Client: This site on a phage tail protein mixes tryptophans and leucines with charged side chains, across helices and a loop. How does a nanobody cover the greasy parts while satisfying the polar ones?

The target is: MAKKKPDLRALALAPNAGFRSKTVTVPEWGDVTVTLREPSAEAWGHWQAMTLPKEGEEDTTLSIAEKTHRNIRGDVVLFIDVLRDENGDPVFTEDDIDTVADIYGPVHSRLLHQALELMASQADAEKK

The starting nanobody is: EVQLVESGGGLVQAGGSLRLSCVASGITIRLQPMAWYRQPPGNERDWVATIRAGFTQYADSVKGRFTVSRDNAKNTLYLQMNSLEPEDTATYYCWDNWNYIWGQGTLVTVSS

Predicted structure:
Amino acid sequence: MAKKKPDLRALALAPNAGFRSKTVTVPEWGDVTVTLREPSAEAWGHWQAMTLPKEGEEDTTLSIAEKTHRNIRGDVVLFIDVLRDENGDPVFTEDDIDTVADIYGPVHSRLLHQALELMASQADAEKK
Amino acid sequence: EVQLVESGGGLVQAGGSLRLSCVASGITIRLQPMAWYRQPPGNERDWVATIRAGFTQYADSVKGRFTVSRDNAKNTLYLQMNSLEPEDTATYYCWDNWNYIWGQGTLVTVSS
Repeated sequence: MAKKKPDLRALALAPNAGFRSKTVTVPEWGDVTVTLREPSAEAWGHWQAMTLPKEGEEDTTLSIAEKTHRNIRGDVVLFIDVLRDENGDPVFTEDDIDTVADIYGPVHSRLLHQALELMASQADAEKK
Repeated sequence: EVQLVESGGGLVQAGGSLRLSCVASGITIRLQPMAWYRQPPGNERDWVATIRAGFTQYADSVKGRFTVSRDNAKNTLYLQMNSLEPEDTATYYCWDNWNYIWGQGTLVTVSS
């Protein structure tokens, strides 16, 4: 007796069911394959909290270096949310933000932008 | 050279609508964190809305009335402002958060 599949409730409740994703190969990391997922609403909220001035704080009080550090940490928050292993699980957690920020470079930025393109690509397709 | 140029400001009656534009050159805004700010007369510049890729966020005072969007083909950021109130009177600025670039601003005056 065959079990009916898929179970719609289980599929819709899966941790990554609401996200577009794609698999990419990272030559700089020895050709490993990673999954890139579009960012969650929670990650966007953290990004905004890190990159926008707090109440009473003006952008003119921050040096270029301080603004750059803030923006890199915002990108790291998004990066750790979008980078997934073969099972769709996070590779990094919020505890890793400082560690990842210390080594964040062009490869990480490229991967983040590829993940962000999942959102932009969908918007472009819906327009046409 | 990176430039942001706002337009679309003007005088409008309360309850009316305006659409602001910000045309970018020297950068592609598709994935850039872009924002709108406004400076009411005699006050500091306040955040209005943010967009990056498909994510948008709004200040509580404009939520439901204002919509930020962009046209990637025209490299242009928009702010659609509906149900305008006199308190929305301000100079509106386009902001590229990653490159730290402001536009020159466009004045919106909402009369009662």

Consultant: Each variant is compared with the parent sequence, the best design up to that point. Structures and binding effects alike, however plausible, are computed and not measured. Numbering is sequential along each chain, with no antibody scheme.

Client: Take the binder's threonine 56 to lysine in CDR2 and asparagine 99 to aspartate in CDR3. Neither old residue keeps a steady target contact. Does the pair improve affinity?

Consultant: Yes, predicted affinity is better, and both edits carry forward. Neither new residue makes a steady contact either, so the contacts leave the gain unexplained.

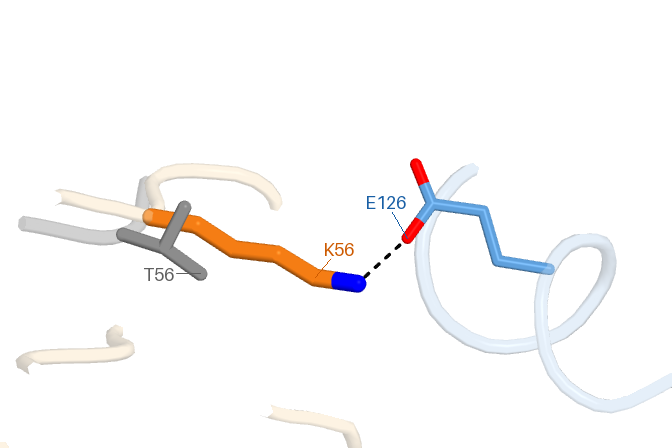
Threonine 56 to lysine with target Glu126, showing the old side chain in gray, the new one in orange and the target in blue. The close-ups each come from a single predicted structure, whose polar contacts are dashed; only those that persist from model to model count as bonds in the text.

Client: Now proline 33 to leucine in CDR1, with asparagine 97 to aspartate in CDR3. The proline rests on target Trp47, and the asparagine hydrogen-bonds to the backbone of target Thr51. Weaker or stronger partner?

Consultant: Much weaker, the model suggests, with no reliable placement. Leucine may crowd the tryptophan, or aspartate may bring charge where it is poorly tolerated.

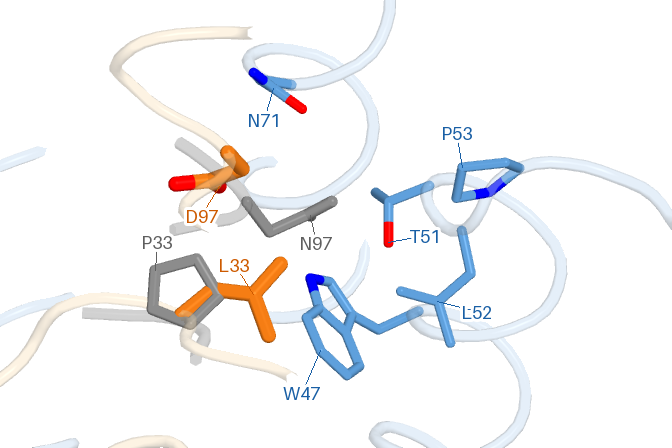
Proline 33 to leucine and asparagine 97 to aspartate, with target Trp47, Thr51 and Asn71.

Client: Sort phenylalanine 55 to leucine, in CDR2, into stronger binder, weaker binder or no change. The ring lies against target Trp44 and Trp47.

Consultant: Weaker binder, by prediction. Leucine keeps Trp44 and reaches target Pro39 and Met119, but both it and binder Arg52 lose Trp47. With these neighbours, the ring may be needed to cover that tryptophan.

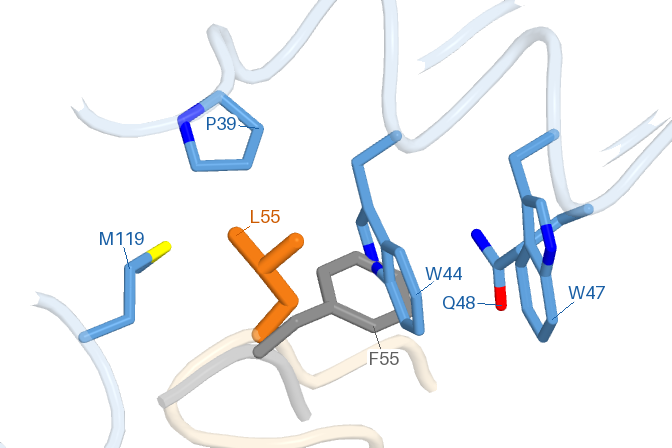
Phenylalanine 55 to leucine, with target Pro39, Trp44, Trp47 and Met119.

Client: What about glutamine 57 to aspartate in CDR2 and tryptophan 98 to lysine in CDR3? The glutamine touches target Gln48. The tryptophan touches target Asn71 and Asp75, and its backbone hydrogen-bonds to Asn71. Is affinity better?

Consultant: Yes, computed affinity improves, and both edits stay. Asp57 hydrogen-bonds to target Gln48, while Lys98 keeps only the backbone bond. The new bond may help, and the large ring seems dispensable, but neither edit can be credited alone.

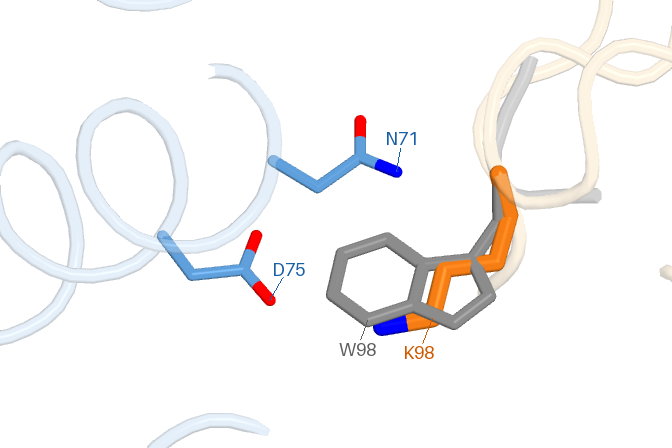
Tryptophan 98 to lysine, with target Asn71 and Asp75.

Client: Consider proline 33 to glutamate with asparagine 97 to glycine. The proline still meets target Trp47, while the asparagine only grazes the target around Thr51 and Asn71. Weaker or stronger?

Consultant: Far weaker in the prediction, which finds no convincing arrangement. Glutamate could bury a charge against the tryptophan, and glycine could loosen CDR3.

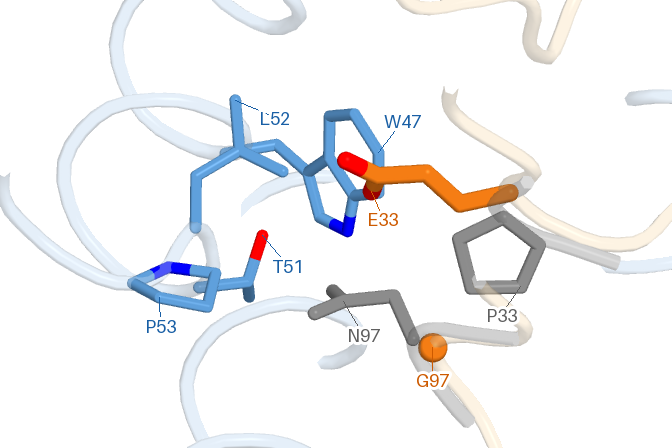
Proline 33 to glutamate and asparagine 97 to glycine, laid onto the parent's pose, with target Trp47, Thr51, Leu52 and Pro53.

Client: Which bin takes threonine 50 to histidine with arginine 52 to valine, both in CDR2? The threonine touches target Trp47 and hydrogen-bonds to Gln48. The arginine lies along target Trp44 and Trp47 and forms a salt bridge with Asp75.

Consultant: Much weaker binder, as modelled, and its position is uncertain. Valine can neither reach as far as arginine nor offer the aspartate a polar partner, and histidine may be too bulky.

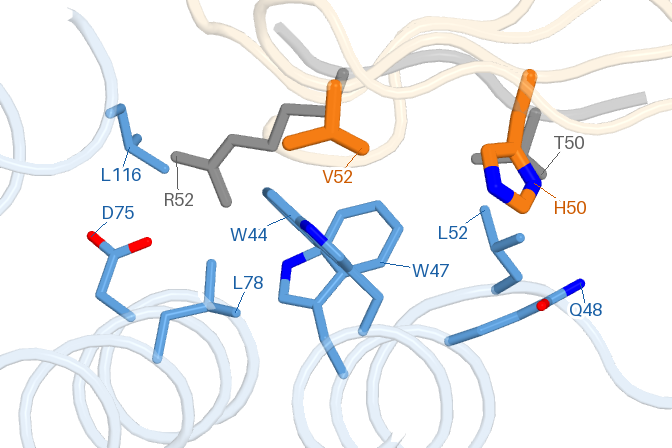
Threonine 50 to histidine and arginine 52 to valine, with target Trp44, Trp47, Gln48 and Asp75.

Client: Does threonine 50 to glutamine, with tyrosine 100 to isoleucine in CDR3, give better affinity? The threonine has those same contacts, and the tyrosine leans on target Asp59, Leu62 and Lys67.

Consultant: No, expected affinity is far poorer, with no trustworthy complex. Glutamine may overfill the threonine's space, or isoleucine may be a poor substitute for a flat ring.

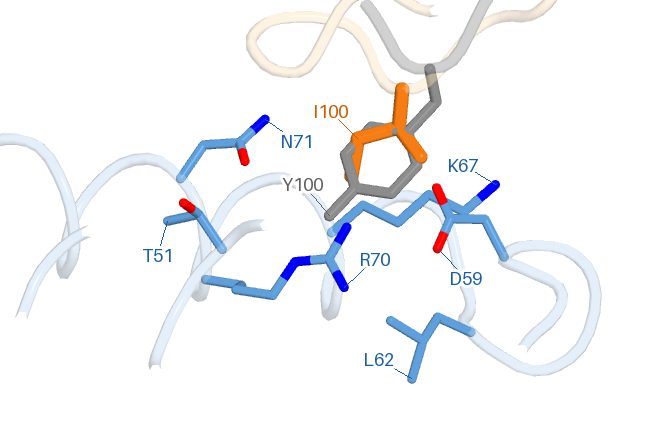
Tyrosine 100 to isoleucine, with target Asp59, Leu62 and Lys67.

Client: Take proline 33 to alanine, arginine 52 to tyrosine and phenylalanine 55 to leucine. All the old residues touch target Trp47. The arginine also meets Trp44 and Asp75, and the phenylalanine Trp44 and Gln48. Weaker or stronger?

Consultant: Stronger, it appears from the model, and this becomes the parent sequence. The binder shifts on the target. Tyr52 contacts target Trp44, Trp47, Leu78 and Leu116 and hydrogen-bonds to Asp75. Ala33 keeps target Trp47, and Leu55 meets target Trp44 and Met119.

Tyrosine plausibly suits a greasy pocket containing an aspartate, since its ring and hydroxyl serve both needs. Leucine 55 was predicted to hurt on its own, so it is either carried by the other edits or fits better beside them.

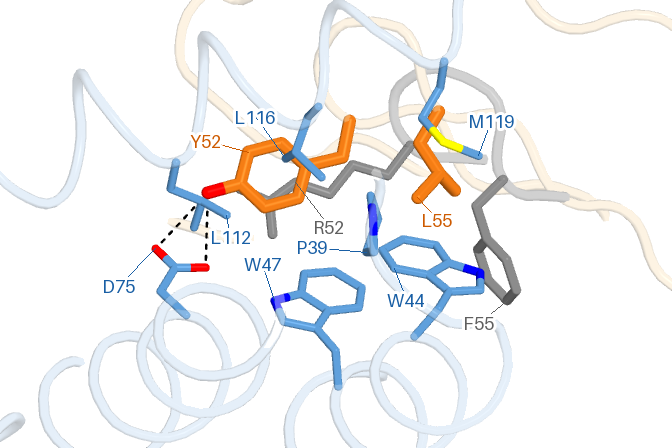
Arginine 52 to tyrosine and phenylalanine 55 to leucine, with target Trp44, Trp47, Asp75, Leu116 and Met119.

Client: How do you sort glycine 54 to aspartate, in CDR2, with tyrosine 100 to phenylalanine? The glycine makes a backbone-to-backbone hydrogen bond with target Leu116. The tyrosine touches target Leu62, Lys67 and Arg70, hydrogen-bonding to the last.

Consultant: Weaker binder, the prediction says. Asp54 touches target Met119 and Ala120 but lacks the backbone bond. Phe100 keeps the ring contacts and adds target Pro53 and Asp59, but has no hydroxyl for Arg70. Either lost bond could matter.

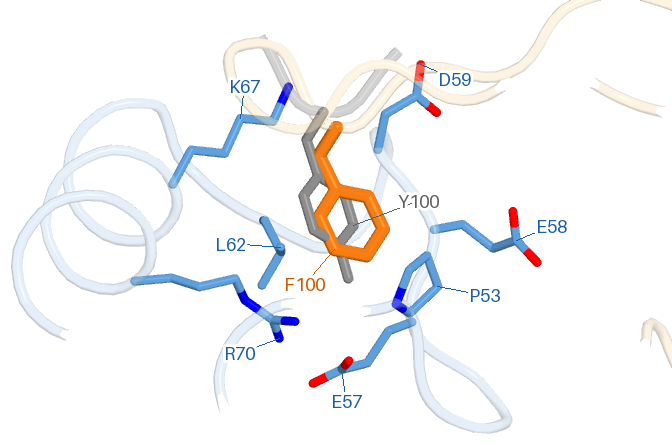
Tyrosine 100 to phenylalanine, with target Pro53, Leu62, Lys67 and Arg70.

Client: Is affinity better with glycine 54 to threonine, leucine 55 to asparagine and aspartate 99 to glutamate? The glycine bonds to target Leu116, the leucine touches target Trp44 and Met119, and the aspartate's backbone hydrogen-bonds to target Lys67.

Consultant: No, predicted affinity falls sharply, and the docking is unreliable. Threonine may obstruct the close backbone approach, while asparagine puts a polar group on a greasy patch. The glutamate's share is unknown.

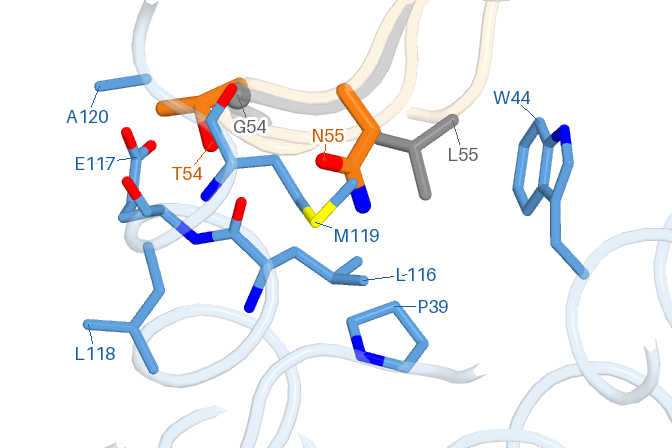
Glycine 54 to threonine and leucine 55 to asparagine, laid onto the parent's pose, with target Trp44, Leu116 and Met119.

Client: Alanine 53, in CDR2, touches target Leu116 and Glu117. Does alanine 53 to valine make a weaker or stronger partner?

Consultant: Stronger, by computation, and the edit is kept. Valine holds those contacts and adds target His113, probably filling spare room against the helix. Elsewhere, framework residues Glu44 and Trp102 of the binder gain contacts with the target loop at Glu55 and Glu58.

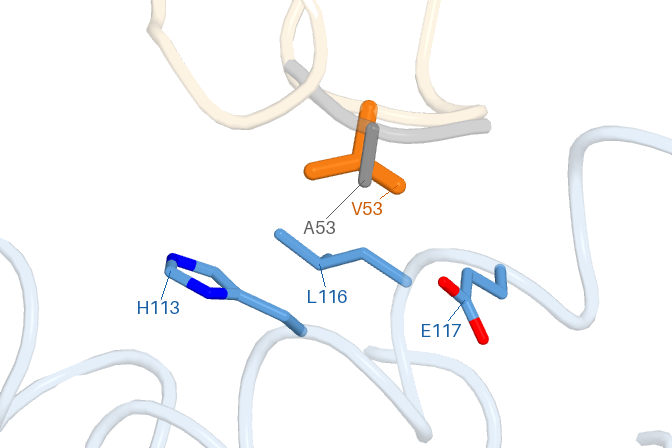
Alanine 53 to valine, with target His113, Leu116 and Glu117.

Client: Sort leucine 55 to phenylalanine with lysine 98 to glutamine. The leucine meets target Trp44 and Met119, and the lysine's backbone bonds to target Asn71.

Consultant: Weaker binder, in the model. Both new residues keep those contacts, but binder Thr50 loses touch with target Trp44, binder Asp57 loses its hydrogen bond to it, and binder Tyr52 fits less snugly against target Asp75. The ring may crowd this remodelled CDR2, though the lost positive charge could also matter.

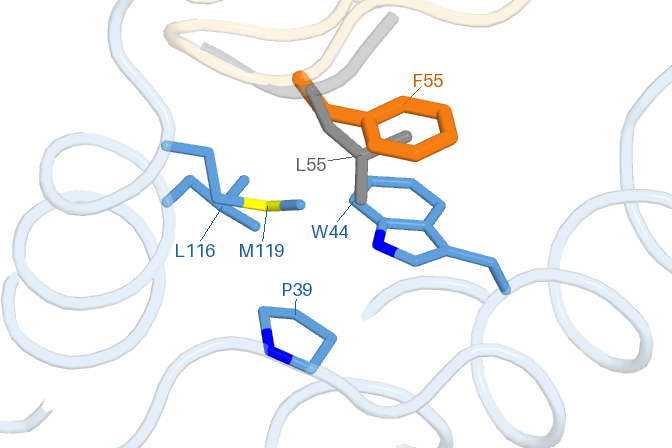
Leucine 55 to phenylalanine, with target Pro39, Trp44, Leu116 and Met119.

Client: Do leucine 31 to phenylalanine in CDR1, glycine 54 to glutamate and tyrosine 100 to threonine improve affinity? The leucine touches target His113, the glycine bonds to target Leu116, and the tyrosine covers target Pro53, Leu62, Lys67 and Arg70.

Consultant: No, modelled affinity is poorer. Phe31 keeps target His113, Glu54 trades the backbone bond for contacts with target Glu117, Met119 and Ala120, and Thr100 only brushes the target. Losing the bond and the ring probably outweighs the additions.

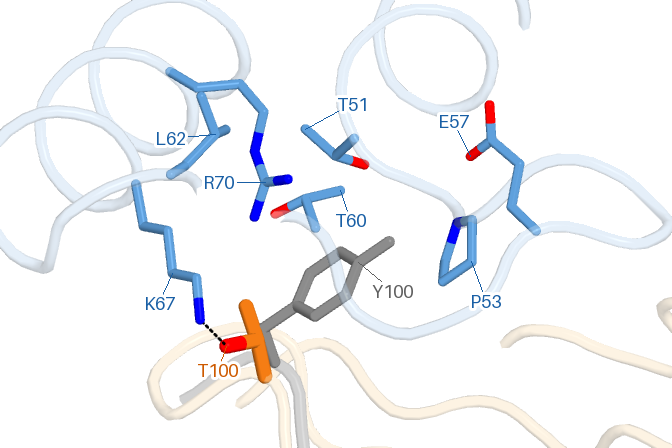
Tyrosine 100 to threonine, with target Pro53, Leu62, Lys67 and Arg70.

Client: Take tyrosine 52 to serine. The tyrosine sits among target Trp44, Trp47, Leu78, His113 and Leu116 and hydrogen-bonds to Asp75. Weaker or stronger?

Consultant: Much weaker, the computation indicates, with no dependable binding position. This single edit isolates the tyrosine's importance. Serine has a hydroxyl too, but presumably leaves the pocket empty and the aspartate out of reach.

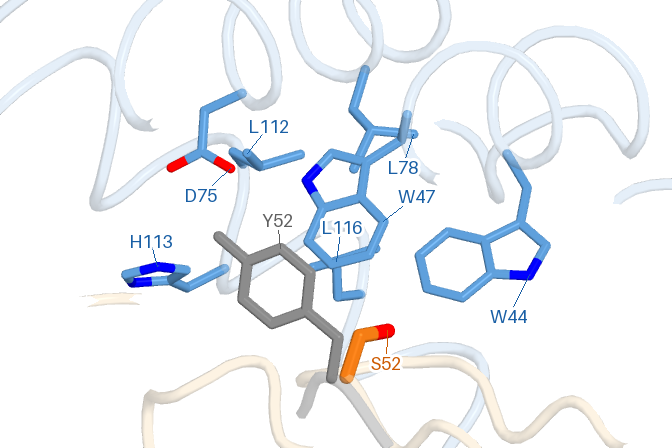
Tyrosine 52 to serine, laid onto the parent's pose, with target Trp44, Trp47, Asp75, Leu78 and Leu116.

Client: Which bin takes alanine 33 to proline, threonine 50 to asparagine and tyrosine 52 to asparagine? The alanine touches target Trp47, the threonine both Trp44 and Trp47, and the tyrosine occupies its pocket.

Consultant: Much weaker binder, by prediction. Pro33 reaches both target tryptophans, but Asn50 merely skims target Gln48 and Asn52 retains only target Trp44. Small amides seem unable to cover this hydrophobic surface.

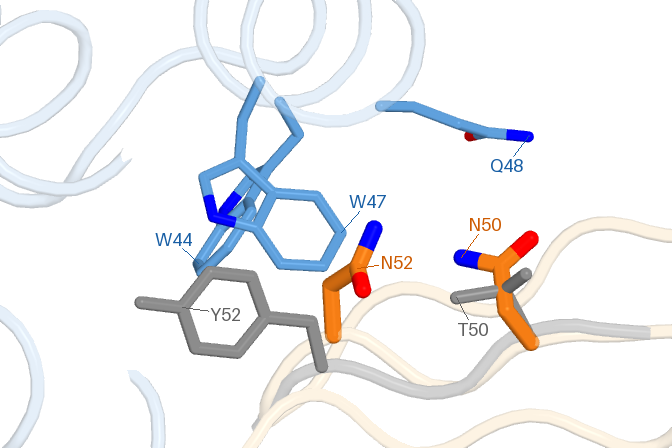
Threonine 50 to asparagine and tyrosine 52 to asparagine, with the old binder laid onto the new pose beside target Trp44, Trp47 and Gln48.

Client: Does aspartate 57 to methionine give better affinity? The aspartate touches target Trp44 and hydrogen-bonds to it and to Gln48.

Consultant: No, computed affinity is poorer. Methionine still touches Trp44 but makes neither bond. This spot apparently values a hydrogen-bond acceptor over more hydrophobic surface.

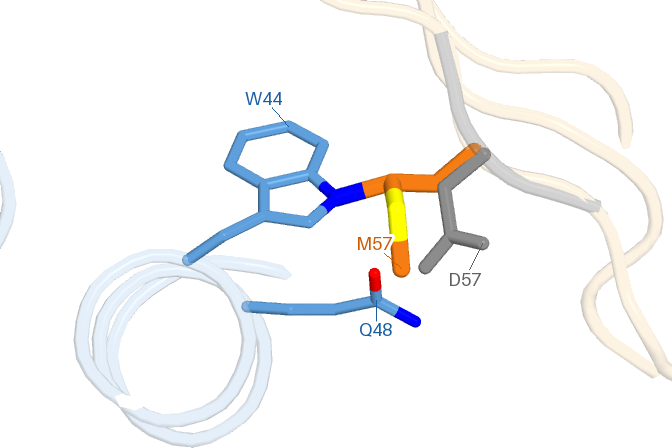
Aspartate 57 to methionine, with target Trp44 and Gln48.

Client: Consider tyrosine 52 to glutamate, valine 53 to leucine and lysine 56 to phenylalanine. The tyrosine fills the pocket, the valine meets target His113, Leu116 and Glu117, and the lysine has no steady contact. Weaker or stronger?

Consultant: Far weaker, it appears from the model, which cannot place it with confidence. Glutamate would remove the ring and bring negative charge near target Asp75. That could suffice, so little can be said of the other edits.

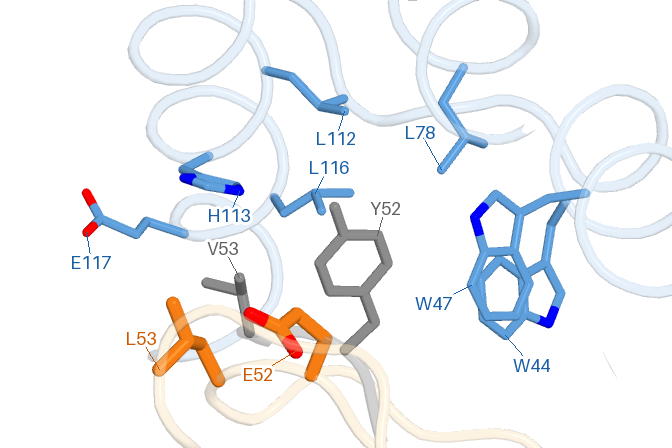
Tyrosine 52 to glutamate and valine 53 to leucine, laid onto the parent's pose, with target Trp44, Trp47, His113 and Leu116.

Client: Sort tyrosine 52 to glutamate with leucine 55 to threonine. The tyrosine has its pocket contacts, and the leucine touches target Trp44 and Met119.

Consultant: Much weaker binder, as predicted, again without a credible complex. The same charge clash is likely, and threonine would cover less of the greasy patch.

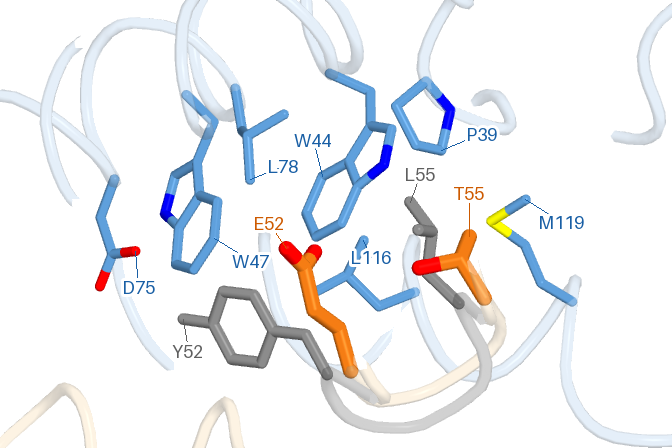
Tyrosine 52 to glutamate and leucine 55 to threonine, laid onto the parent's pose, with target Trp44, Trp47, Asp75 and Met119.

Client: Which design is best overall?

Consultant: The one that gains valine 53. Relative to the start, it carries Ala33, Tyr52, Val53, Leu55, Lys56, Asp57, Lys98 and Asp99. It is predicted to bind far better, and its interface is modelled with confidence.

Its sequence is: EVQLVESGGGLVQAGGSLRLSCVASGITIRLQAMAWYRQPPGNERDWVATIYVGLKDYADSVKGRFTVSRDNAKNTLYLQMNSLEPEDTATYYCWDNKDYIWGQGTLVTVSS

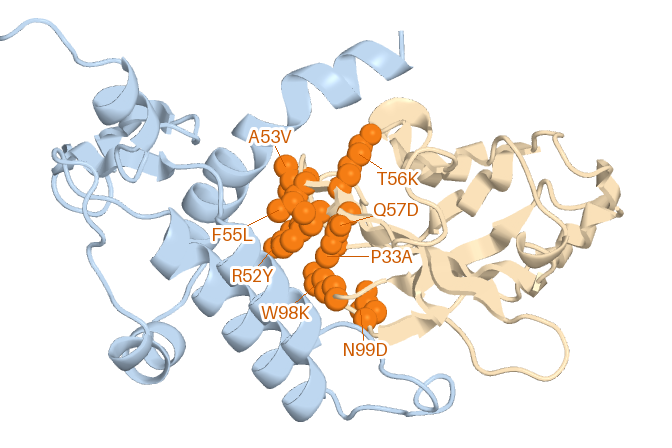
The whole final complex, with the target pale blue, the binder pale orange and side chains that differ from the start as orange spheres.

Client: What does this target want from a binder?

Consultant: The predictions favor an interface centred on CDR2. Binder Tyr52 fills the pocket by target Trp44, Trp47 and Leu116 while bonding to Asp75. Valine suits position 53 against the helix, and an acceptor such as aspartate suits 57.

With less certainty, since these edits mostly come in groups, they favor small residues at binder positions 33 and 50, glycine at 54 for the backbone bond, and a hydrophobic residue at 55 sized to its neighbours. In CDR3 they favor keeping Asn97 and Tyr100, with backbone bonds from 98 and 99 to target Asn71 and Lys67.

They argue against small or acidic residues at binder position 52, side chains at 54, polar residues at 55, and giving up hydrogen bonds at 57 for hydrophobic bulk.